Interviewer: The target is nucleoside diphosphate kinase from Heteroderinae: MERTFVCIKPESVRRCLVGKIVERFEANGFRLIAIKMLVASRKQAADHYIGCSNEPYFPKVISYMTSGPVIAMIWEGVDVVRGIRKVLGATPDKIPPPGTLRSDYRNNSDVGKYHDTVCHGSDSADDARREIVIWFDKDEVPPHSRVLG

The starting design is a 73-residue minibinder: MDEEIRRLIDEVLEEVAKYSEHAFEVLADELRRSARGSPRDVARTFAEFLREMGVKAFDELAERVERYLEENR

How does it sit?

Designer: Every structure and outcome here is predicted, not measured. The binder's second helix makes most of the contacts, with Glu25, Asp29, Glu30 and Arg32 forming salt bridges to target Lys9, Arg14, Lys60 and Glu11, respectively. Binder Tyr19, Ala23, Met53 and Val55 gather around target Tyr57, while binder Ile9, Leu31 and Val42 meet target Val111.

Interviewer: What does the binder substitution D29Y do?

Designer: The modelled interface improves, and this mutant becomes the parent, the design that subsequent mutants are built on and compared with. Asp29 pairs with target Arg14 but sits near the like-charged Glu11. Tyrosine plausibly relieves that repulsion, lying against target Glu11 and Tyr64 and hydrogen-bonding to Arg14 and Ser67.

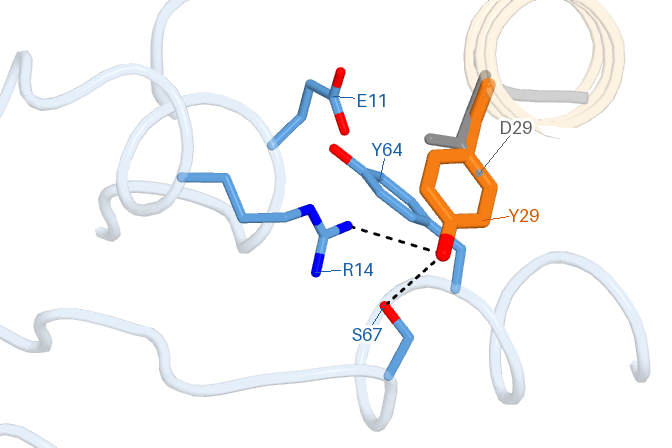
D29Y, with the old side chain gray, the new one orange, and target Glu11, Arg14, Tyr64 and Ser67 blue. Only one of the repeated predictions is pictured each time, with dashes for its possible hydrogen bonds; a bond that most other predictions lack is treated as absent in the text.

Interviewer: And S20L, E25D and R32F together?

Designer: The modelled interface deteriorates sharply, and the binder cannot be placed reliably. In the parent, Ser20 hydrogen-bonds to target Tyr57, Glu25 reaches target Lys9 and Thr117, and Arg32 rests on target Asn107 and Ser109. Disturbing any of these could be responsible.

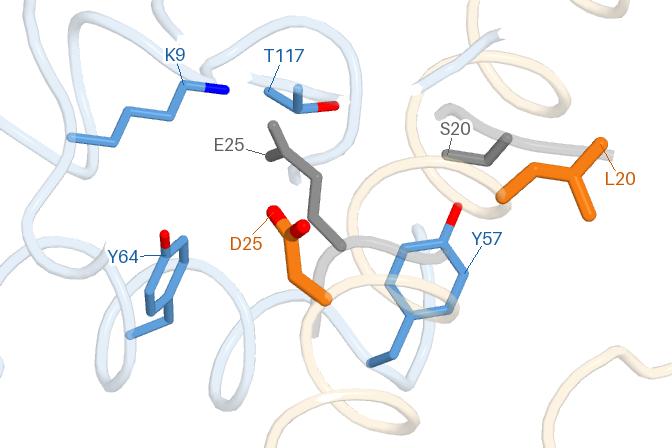
E25D and S20L, laid onto the parent's pose, with target Lys9, Tyr57 and Thr117.

Interviewer: What about E25V alone?

Designer: It brings a large deterioration, with no dependable pose. Short, nonpolar valine cannot reproduce glutamate's salt bridge to target Lys9 or hydrogen bond to Thr117, suggesting that this position anchors the second helix.

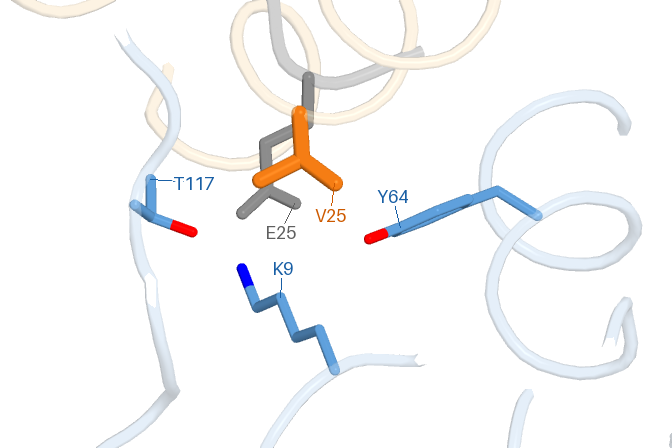
E25V beside target Lys9, Tyr64 and Thr117.

Interviewer: How do A23I, E30D and E52L fare?

Designer: The modelled interface deteriorates severely, leaving the binder's placement uncertain. The parent's Ala23 touches target Tyr57, and its Glu30 and Glu52 both pair with target Lys60. Shortening one acid and removing the other may hurt, but no substitution is isolated.

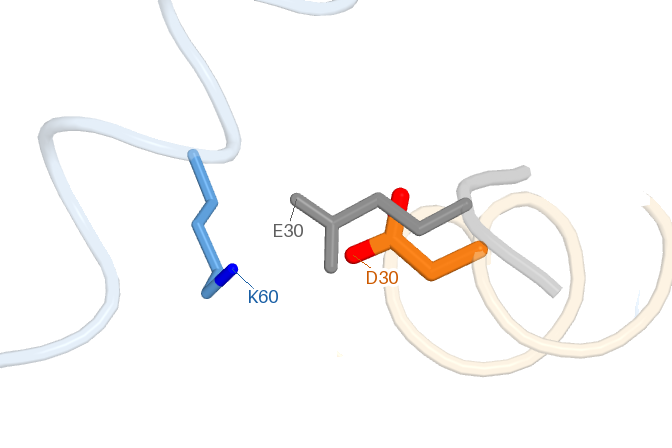
E30D beside target Lys60.

Interviewer: What happens with E14W and V26E?

Designer: There is a steep deterioration. Trp14, on the first helix, finds new contacts with target Asp93, Lys94 and Ile95. But where Val26 nestles against target Lys60, Val61 and Tyr64, glutamate keeps only Lys60. A charge probably suits that hydrophobic patch poorly.

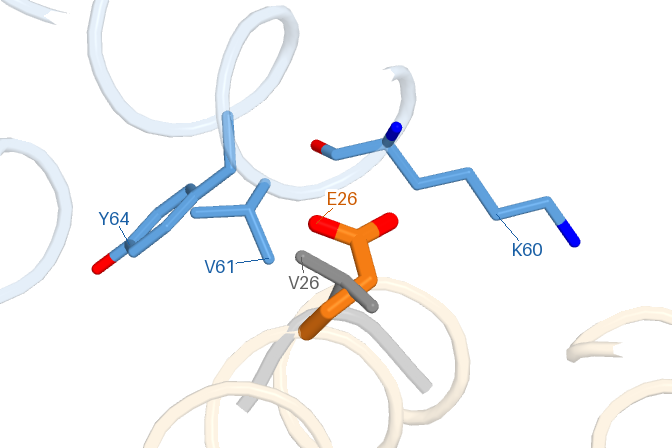
V26E with target Lys60, Val61 and Tyr64.

Interviewer: And Y19R?

Designer: The modelled interface deteriorates greatly. Tyr19, on the first helix, lies against target Glu55 and Tyr57 and hydrogen-bonds to the former. Arginine holds no lasting contact despite its complementary charge, so the ring's fit seems to matter.

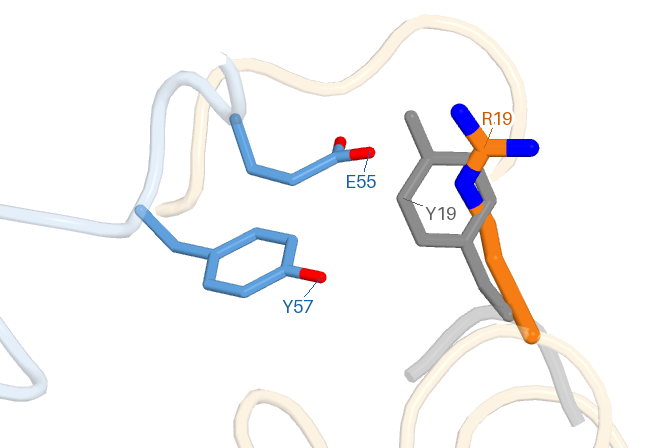
Y19R with target Glu55 and Tyr57.

Interviewer: What about E25Q with Y29W?

Designer: The modelled interface is essentially unchanged, so the parent stays. Gln25 loses the salt bridge to target Lys9 but keeps the Thr117 hydrogen bond. Trp29 still covers target Glu11 and Tyr64, hydrogen-bonding to Glu11 instead of Arg14 and Ser67. Both may be tolerable, or one may offset the other.

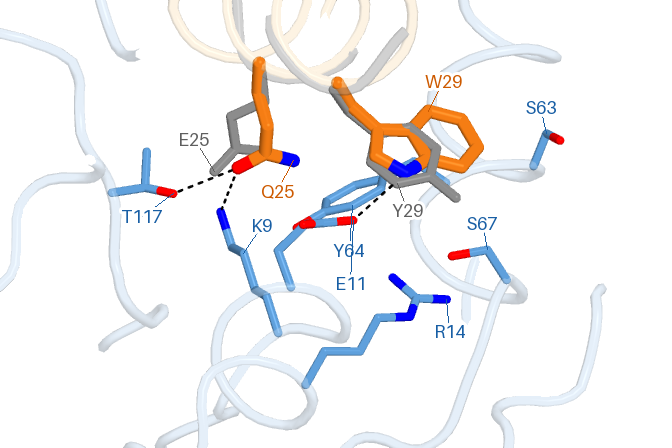
Y29W and E25Q with target Lys9, Glu11, Tyr64 and Thr117.

Interviewer: What does V55M do?

Designer: The modelled interface deteriorates. This loop position still touches target Pro56 and Tyr57, but binder Tyr19 loses its hold on target Glu55 and Tyr57. The longer methionine may crowd it out.

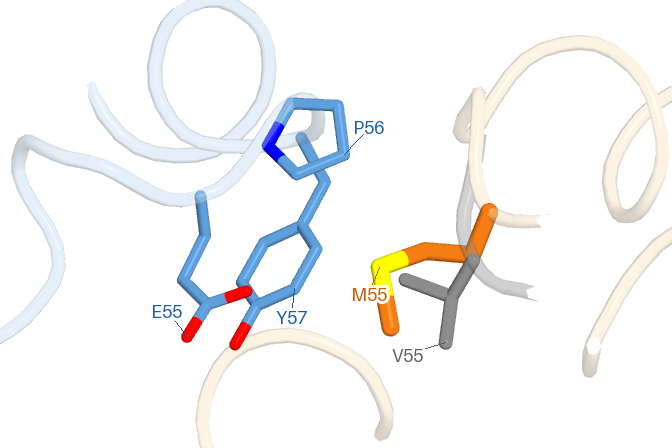
V55M with target Glu55, Pro56 and Tyr57.

Interviewer: And H22D, A23I and F24A?

Designer: They improve the modelled interface, and all three carry forward. Asp22 keeps target Tyr49 but leaves Cys52, Ile23 offers target Tyr57 a larger hydrophobic side chain, and position 24 only grazes target His115 either way. Binder Asp10 and Glu25 gain hydrogen bonds to the target's Gly112 backbone and Tyr64, respectively, while salt bridges to target Arg102 and Lys60 disappear. No single substitution can take the credit.

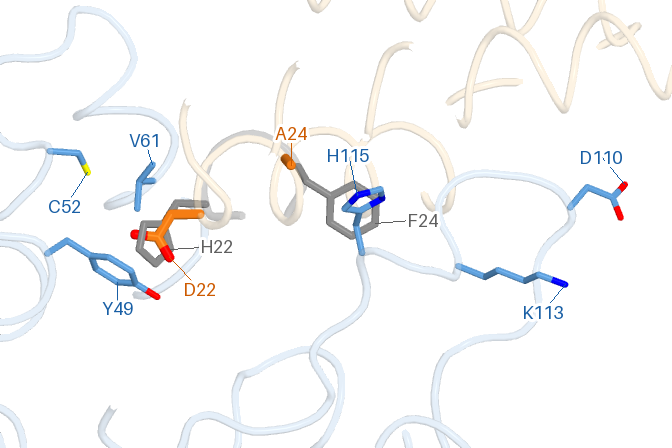
H22D and F24A with target Tyr49, Cys52 and His115.

Interviewer: How about D2S with S20D?

Designer: The modelled interface improves, making this the parent. Position 2 has no steady contact before or after. In the loop, Ser20 by now merely brushes target Tyr57, whereas aspartate rests against it and accepts a hydrogen bond. That is the likelier cause, though it is not isolated.

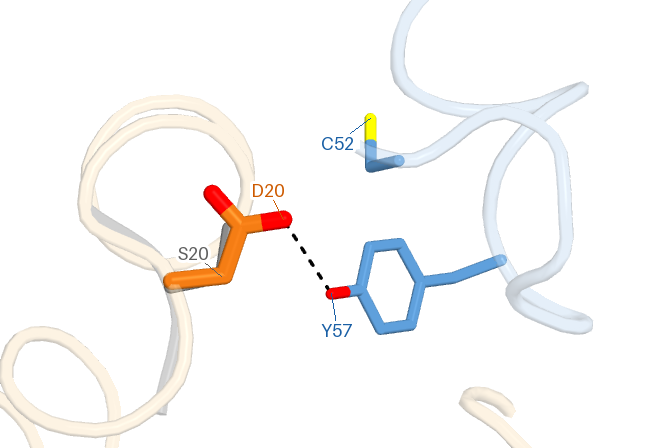
S20D with target Cys52 and Tyr57.

Interviewer: And D22N?

Designer: The deterioration is large. Asparagine retains target Tyr49 and adds Val61, while binder Glu25 loses its hydrogen bond to target Tyr64. The negative charge may matter, but these contacts hardly explain so big an effect.

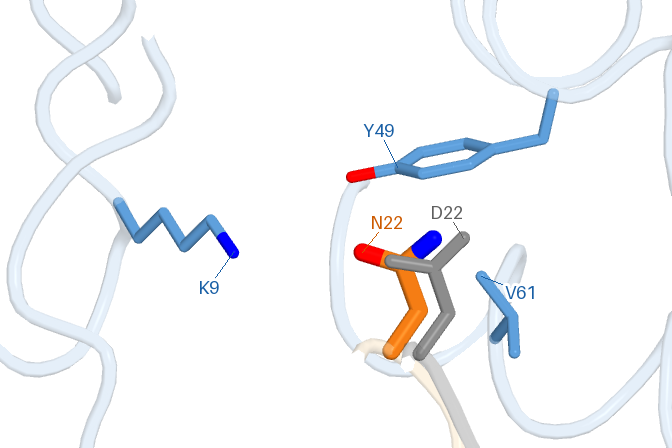
D22N with target Lys9, Tyr49 and Val61.

Interviewer: What follows from I9A and Y29R?

Designer: The modelled interface deteriorates sharply. Ala9 gives up isoleucine's contact with target Val111. Arg29 pairs with target Glu11 but sits near the positive Arg14, mirroring the original aspartate's conflict. Lost packing and repulsion could both contribute.

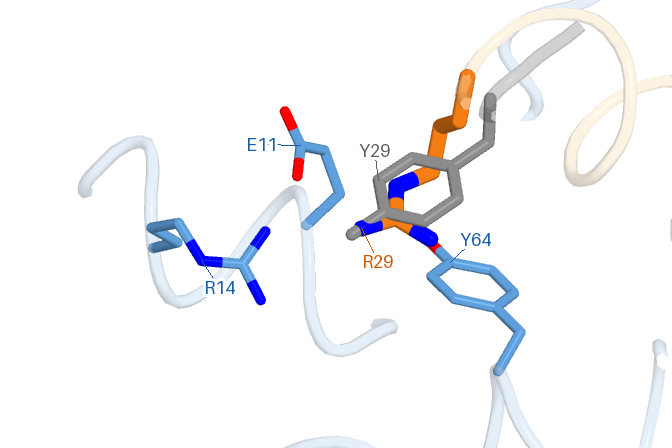
Y29R with target Glu11, Arg14 and Tyr64.

Interviewer: And Y19D with R32L?

Designer: Together they cause a severe deterioration. Asp19 lets go of target Glu55 and Tyr57. Leu32 still touches target Asn107 and Ser109, but lacks arginine's salt bridge to Glu11 and hydrogen bond to the Gly112 backbone. Either loss could be costly.

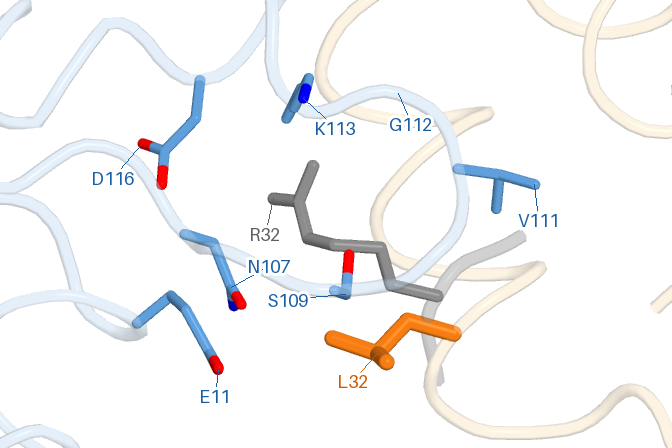
R32L with target Glu11, Asn107, Ser109 and Gly112.

Interviewer: What about I23T, A28L and E52D?

Designer: The modelled interface deteriorates greatly, although they keep their respective target partners, Tyr57, Gly112 and Lys60. Elsewhere, despite some new contacts, binder Asp20 loses its hydrogen bond to target Tyr57, and binder Tyr19 and Tyr29 lose some packing. Perhaps the bulkier Leu28 shifts the helix.

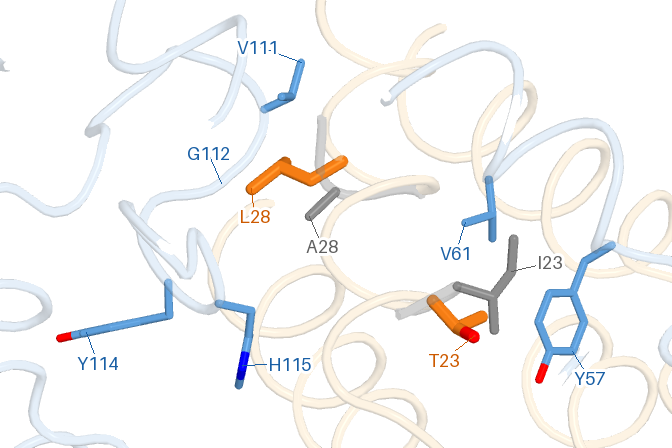
A28L and I23T with target Tyr57 and Gly112.

Interviewer: How do I23W and R32E fare?

Designer: A steep deterioration follows. Trp23 keeps target Tyr57 and reaches Lys60, which loses its salt bridge to binder Glu52. Of arginine's target partners, Glu32 retains only Ser109. An acid probably fits badly near target Glu11 and Asp116.

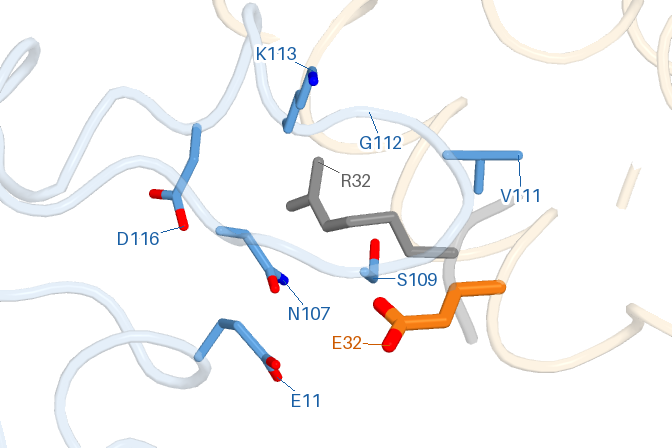
R32E with target Glu11, Ser109 and Asp116.

Interviewer: And L13K, R32A and E52Q?

Designer: The modelled interface deteriorates severely. Leu13 rests on target His115, whereas Lys13 hydrogen-bonds to it through its own backbone and also reaches the target's Asp110 backbone. Ala32 abandons arginine's network, and Gln52 reduces the salt bridge with target Lys60 to a hydrogen bond. The losses apparently outweigh the gains.

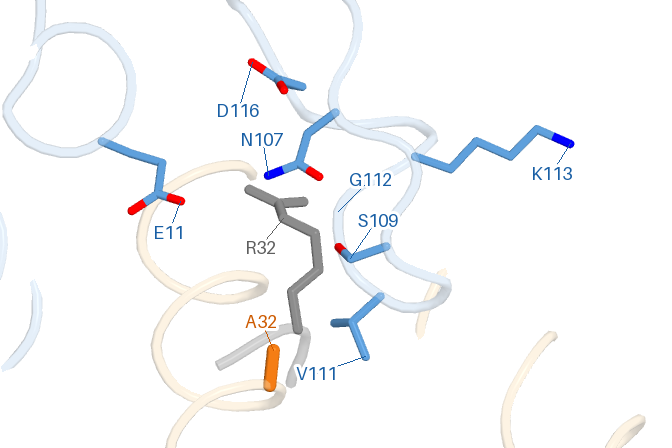
R32A with target Glu11, Val111, Gly112 and Asp116.

Interviewer: What does E25M do?

Designer: The modelled interface deteriorates. Methionine reaches target Lys9, Tyr64 and Thr117, but without glutamate's salt bridge or hydrogen bonds. Length alone seems to do only part of the job.

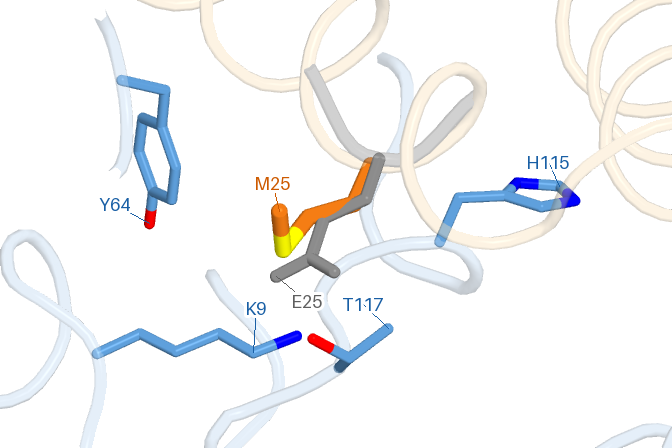
E25M with target Lys9, Tyr64 and Thr117.

Interviewer: And L13Y, G54M and V55M?

Designer: The deterioration is large, and no trustworthy pose emerges. All three add bulk, at position 13 by target His115 and in the loop by target Pro56 and Tyr57. V55M is unfavorable alone in an earlier parent, so it may contribute.

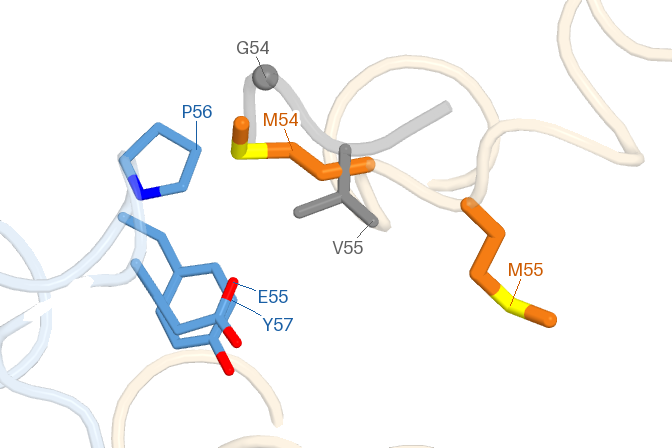
V55M and G54M, laid onto the parent's pose, with target Glu55, Pro56 and Tyr57.

Interviewer: Which design comes out best?

Designer: The one carrying D2S, S20D, H22D, A23I, F24A and D29Y. Its interface is confidently predicted and greatly improved over the start: MSEEIRRLIDEVLEEVAKYDEDIAEVLAYELRRSARGSPRDVARTFAEFLREMGVKAFDELAERVERYLEENR

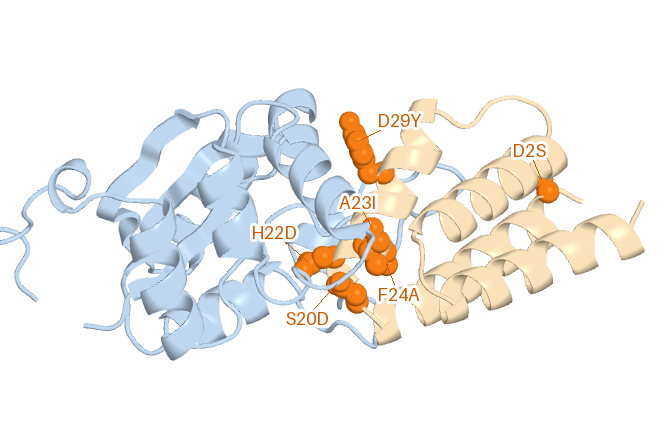
The final complex, with the target pale blue, the binder pale orange and the substituted side chains as orange spheres.

Interviewer: So what does this target want from a binder?

Designer: Along the second helix, the predictions favor a long polar side chain at 25, glutamate or possibly glutamine, reaching target Thr117 and Tyr64. They favor an uncharged aromatic at 29, by target Glu11 and Arg14, and aspartate over asparagine at 22. Around target Tyr57, they favor binder Tyr19 and a compact Val55.

Evidence from combined substitutions is less certain, but supports binder Asp20 and Ile23 at that same tyrosine, Arg32 facing target Glu11, and Glu52 facing target Lys60. It also points to keeping the binder's hydrophobic Ile9 and Val26 and its small Ala28. The predictions discourage short or nonpolar side chains at 25, charges at 19, 26 or 29, and extra bulk in the loop at 55.